The binder covers a mostly helical face of a sigma factor from Lactococcus lactis subsp. cremoris, where a strip of hydrophobic side chains runs between acidic and polar ones. All structures and binding effects described here come from computation, and none is an experimental observation.

Target sequence: MVNLKEYENKVNDYAIEITKYLISRGSQLIDAEDAVQDTLVKILSLDIFIEPDKLRAFMYRTSIRTYINSYNRSKHYQKIIANCKMKLATLRE

Starting binder: NDEDLSPQELFFKHLRKVLQAAKNGEKPDLDEAIEALGVSEEDKEQIRRFLKSVFGKFGYKYFKLNN

The binder's first helix lies against target Leu4, Tyr7, Leu44 and Phe49. Its third helix meets target Glu8, Val11, Leu40 and Leu44, and the loop that follows reaches target Glu33, Asp34, Gln37 and Asp38. Each mutant changes one binder residue and is compared with the baseline, the best design up to that point.

For V54N, the predicted binding verdict is strongly unfavorable. Binder Val54, in the third helix, rests against target Val11 and Leu40. The mutant cannot be placed reliably on the target, so its contacts are unknown, but a polar amide probably finds little to bond with between those hydrocarbon side chains.

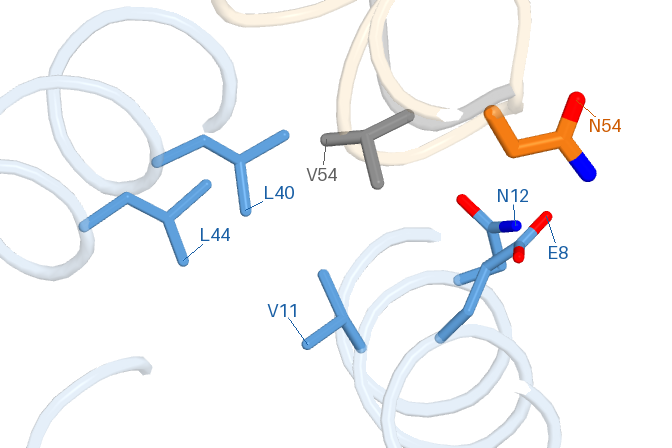
V54N laid onto the earlier pose near target Val11, Leu40 and Leu44, with the old side chain gray, the new one orange and target residues blue. Only one of the repeated predictions is pictured each time, with dashes for its possible hydrogen bonds; the text follows the consensus of the predictions, so the two can differ.

In the presence of F12Y, modelled binding appears greatly diminished. Binder Phe12, in the first helix, nestles among target Leu4, Tyr7 and Phe49. Tyrosine hydrogen-bonds to the backbone of target Ile43 and Leu44 and still meets Phe49, but leaves Leu4 and Tyr7. Satisfying the hydroxyl seems to draw the ring out of its hydrophobic seat.

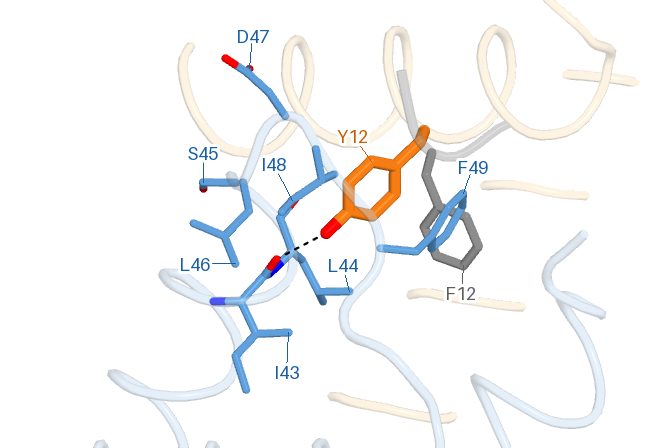
F12Y beside target residues Ile43 through Phe49.

The S53N mutant is expected to bind less tightly than the baseline. Binder Ser53, in the third helix, hydrogen-bonds to target Glu8 and Asn12. Asparagine keeps the Glu8 bond but holds Asn12 through a backbone bond instead, and binder Tyr62 loses its bonds to the target backbone. The small hydroxyl may simply fit better.

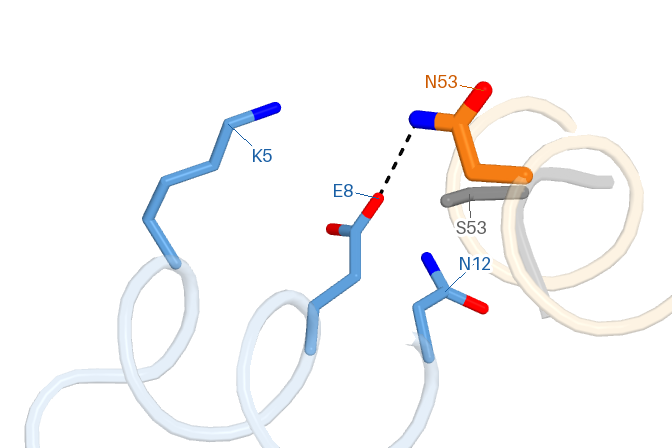
S53N with target Lys5, Glu8 and Asn12.

With L15I, the interface is predicted to bind better. Binder Leu15, in the first helix, leans on target Leu44, which isoleucine only grazes. Meanwhile binder Arg16 forms a salt bridge with target Asp47, and binder Phe58 reaches target Ala15 and Val36. Any benefit is probably indirect, arising as the binder settles differently. L15I enters the baseline.

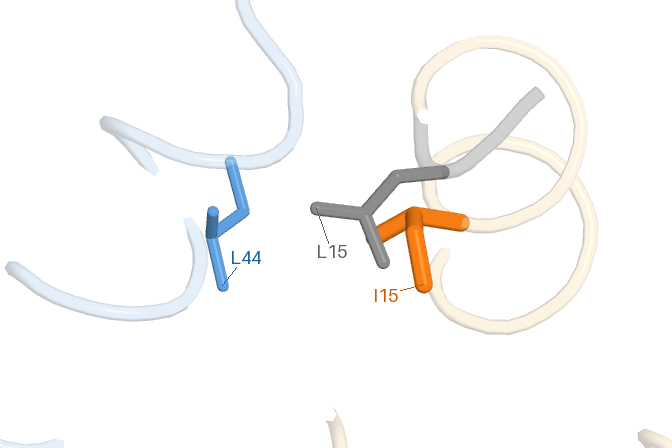
L15I next to target Leu44.

The mutation V54L worsens predicted binding. In the current baseline, binder Val54 touches target Leu40, whereas leucine trades that contact for Val11 and Leu44. Binder Lys23 also parts from target Val41. Hydrophobic character alone seems insufficient here, and the larger side chain may disturb the fit.

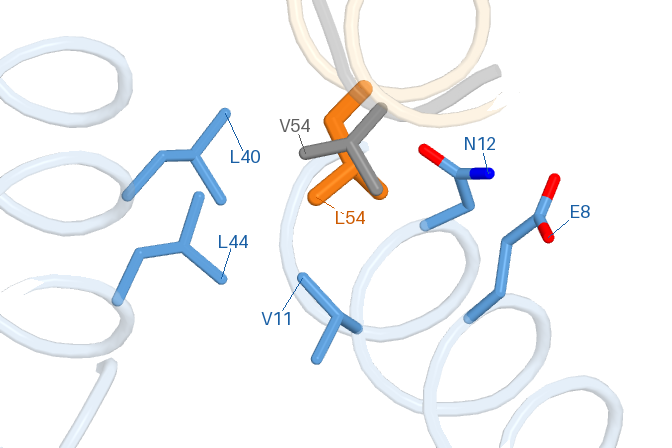
V54L among target Val11, Leu40 and Leu44.

For K61L, the computed verdict is strongly unfavorable. Binder Lys61, in the loop, lies along target Asp34, forms a salt bridge with Asp38 and bonds through its backbone to Gln37. Leucine merely brushes target Gln37 and Val41. Losing both polar links on this acidic patch is the likely cost.

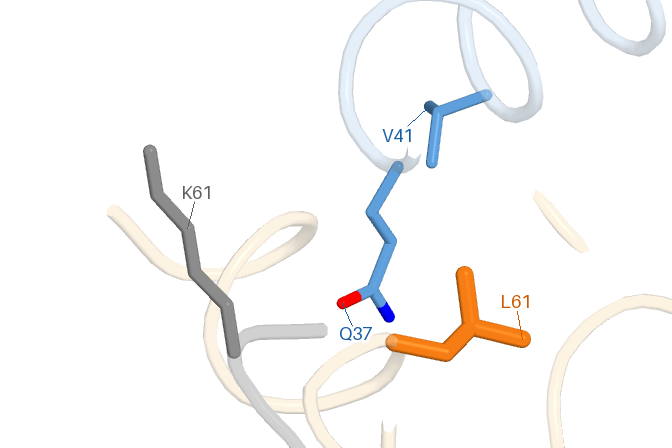
K61L near target Gln37 and Val41, with the old binder laid onto the new pose.

With F11Q present, predicted binding appears much weaker. Binder Phe11, in the first helix, covers target Leu4, and glutamine still touches it, so the local contacts do not explain the drop. An amide is presumably a poorer cover for leucine than an aromatic ring, and binder Phe58 also loses target Ala15 and Val36.

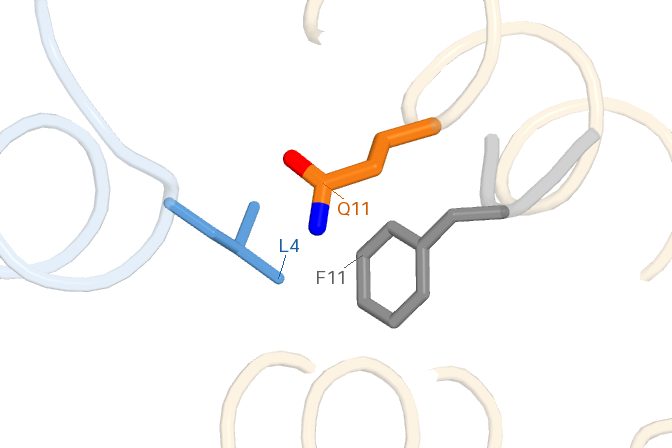
F11Q against target Leu4.

The F50Y mutant should, by prediction, bind far less tightly than the baseline. Binder Phe50, in the third helix, sits among target Leu4, Tyr7, Glu8 and Leu44. No dependable arrangement of the mutant complex emerges. This enclosed site may offer neither room nor a partner for the added hydroxyl.

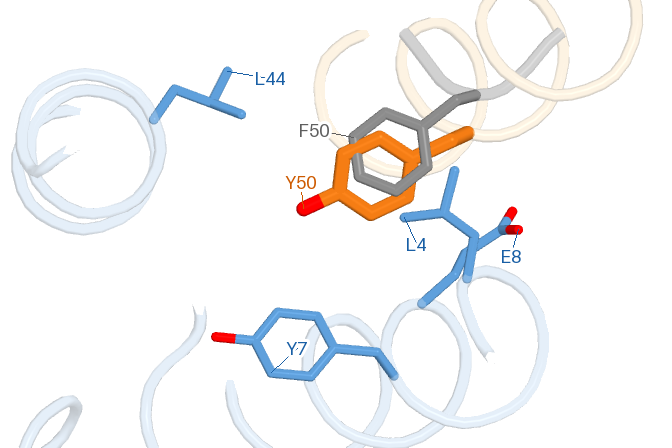
F50Y with target Leu4, Tyr7, Glu8 and Leu44.

With F58S, the modelled interface binds far worse. Binder Phe58 stretches from the loop across target Ala15, Ile16, Val36, Gln37 and Leu40, while serine makes no lasting contact. The neighboring binder Tyr60 and Lys61 lose hydrogen bonds too, which suggests that the ring anchors the whole loop.

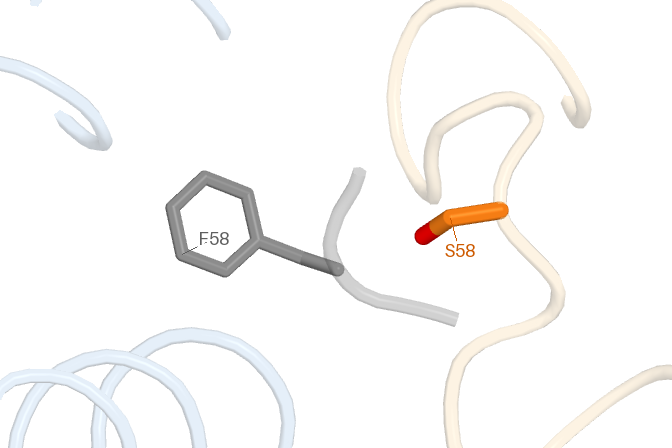
F58S, with the old binder laid onto the new pose and no target residue near enough to draw.

The mutation F55M sharply worsens predicted binding. Binder Phe55, in the third helix, covers target Leu40, Val41 and Leu44, and the mutant's position on the target is uncertain. Methionine is also hydrophobic, but its flexible chain probably cannot replace a broad, rigid ring.

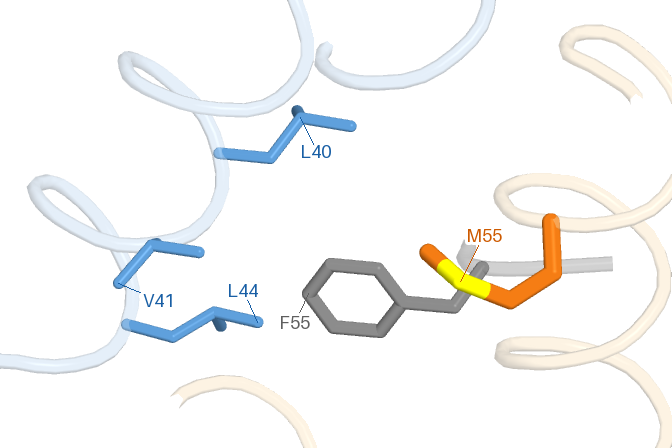
F55M facing target Leu40, Val41 and Leu44.

Turning to K61R, the predicted verdict is strongly unfavorable. Arginine keeps the positive charge of binder Lys61 but pairs with target Glu33 and Asp34, abandoning Asp38 and the backbone bond to Gln37. Binder Tyr60 loses its bonds to target Glu33 and Gln37 as well. Since leucine also gives up Asp38, the placement of the charge seems to matter as much as its presence.

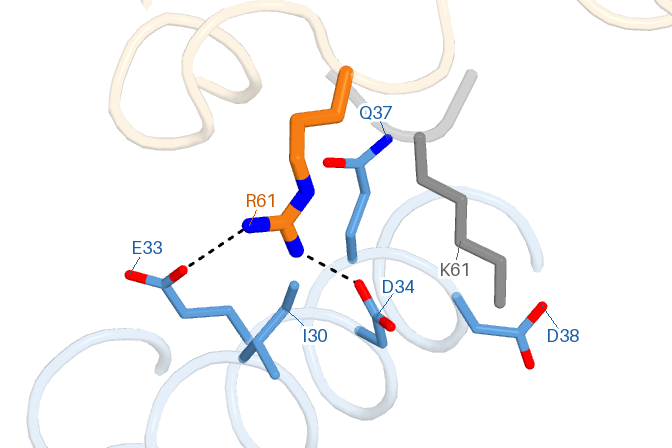
K61R with target Ile30, Glu33, Asp34, Gln37 and Asp38.

In the presence of R49M, computed binding appears enhanced. Binder Arg49, in the third helix, forms a salt bridge with target Glu8 but also lies near the like-charged target Lys5. Methionine removes both interactions and only skims Glu8, while binder Val54 regains target Val11 and binder Phe58 reaches target Thr19. Relief from repulsion may outweigh the lost bridge. R49M joins L15I in the baseline.

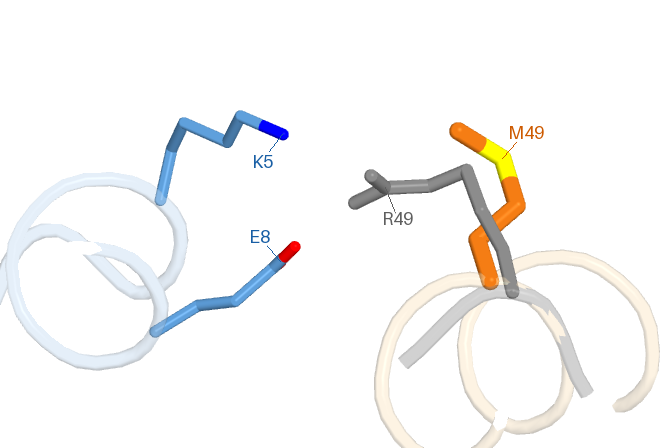
R49M near target Lys5 and Glu8.

The F50I mutant is expected to bind much less tightly than the baseline. Binder Phe50 now contacts target Tyr7, Glu8 and Leu44, and with isoleucine the binder finds no trustworthy placement. Taken with tyrosine, this suggests that the site needs a flat ring without a polar tip.

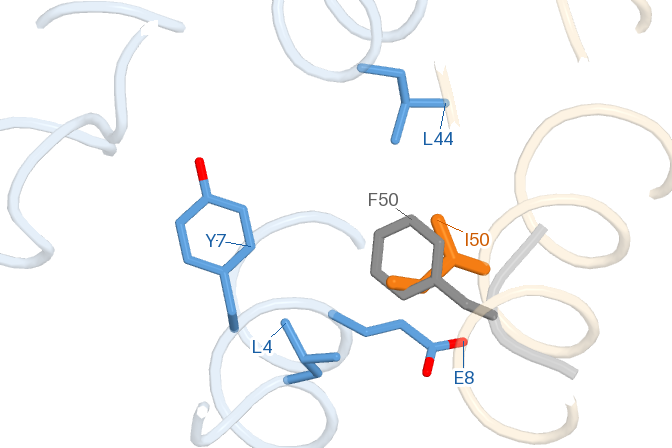
F50I with target Leu4, Tyr7, Glu8 and Leu44.

With V54I, the interface is predicted to bind worse. Isoleucine keeps the contacts of binder Val54 with target Val11 and Leu40 and adds Leu44. However, binder Phe58 leaves target Thr19, and binder Gly59 loses its backbone bond to target Gln37. As with leucine, extra bulk may shift the surrounding interface.

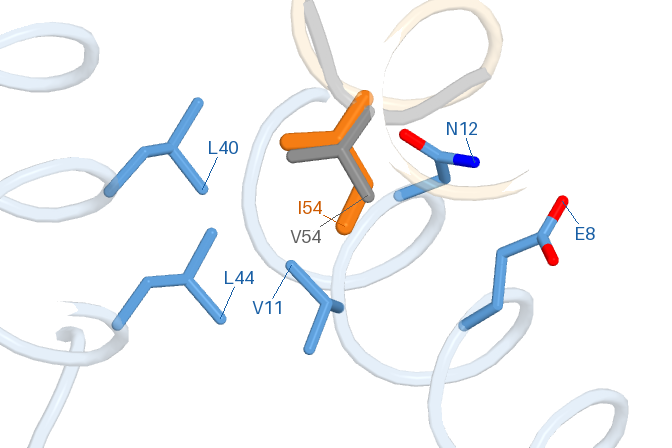
V54I among target Val11, Leu40 and Leu44.

The mutation Q8M greatly worsens modelled binding. Binder Gln8, in the first helix, touches target Val2, and methionine spreads further onto Asn3, Leu4 and Phe49. Yet binder Phe50 loses target Tyr7 and binder Phe58 loses target Ile16. The wider contact at this edge may come at the expense of more central ones.

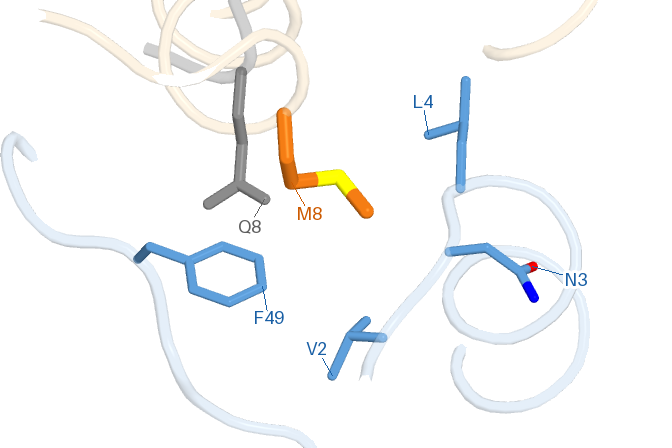
Q8M with target Val2, Asn3, Leu4 and Phe49.

For Y62H, the predicted verdict is strongly unfavorable. Binder Tyr62, in the loop, lies over target Gln37, Asp38 and Val41 and hydrogen-bonds to Asp38. Histidine retains only the Gln37 contact, probably because it is too short to cover the valine and reach the carboxylate.

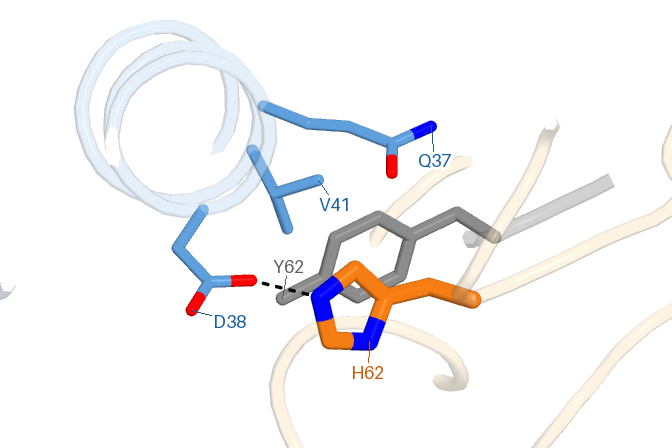
Y62H beside target Gln37, Asp38 and Val41.

The best design overall is L15I/R49M, which is predicted to bind far better than the starting binder and has a confidently modelled interface.

Final binder: NDEDLSPQELFFKHIRKVLQAAKNGEKPDLDEAIEALGVSEEDKEQIRMFLKSVFGKFGYKYFKLNN

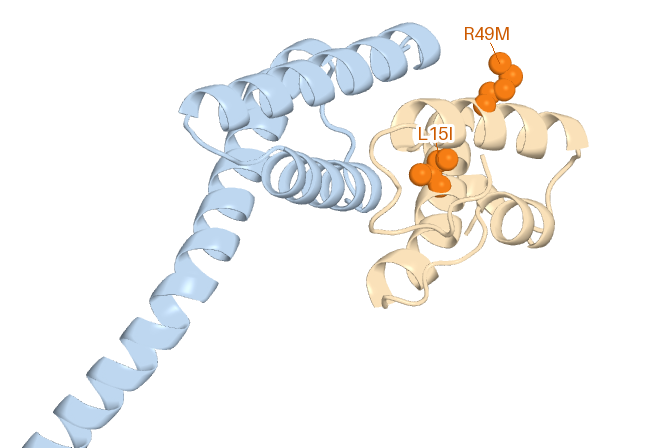
The final complex, with the target pale blue, the binder pale orange and the side chains of L15I/R49M as orange spheres.

For this target, the predictions favor phenylalanine at binder positions 11, 12, 50, 55 and 58, covering the hydrophobic strip from target Leu4 and Tyr7, across Leu44 and Leu40, to Ala15 and Val36. Between these rings they favor small residues: binder Val54 against target Val11 and Leu40, and binder Ser53 bonding to target Glu8 and Asn12. At the acidic end, binder Lys61 and Tyr62 supply a charge and a hydroxyl placed to meet target Asp38. Isoleucine is preferred to leucine at binder position 15, glutamine to methionine at 8, and neutral methionine to arginine at 49, near target Lys5.

The predictions argue against putting polar groups into the hydrophobic sites, replacing the rings with smaller or more flexible side chains, and enlarging binder positions 53 and 54. They also caution that an added contact or a conserved charge is of little help if neighboring residues lose their hold.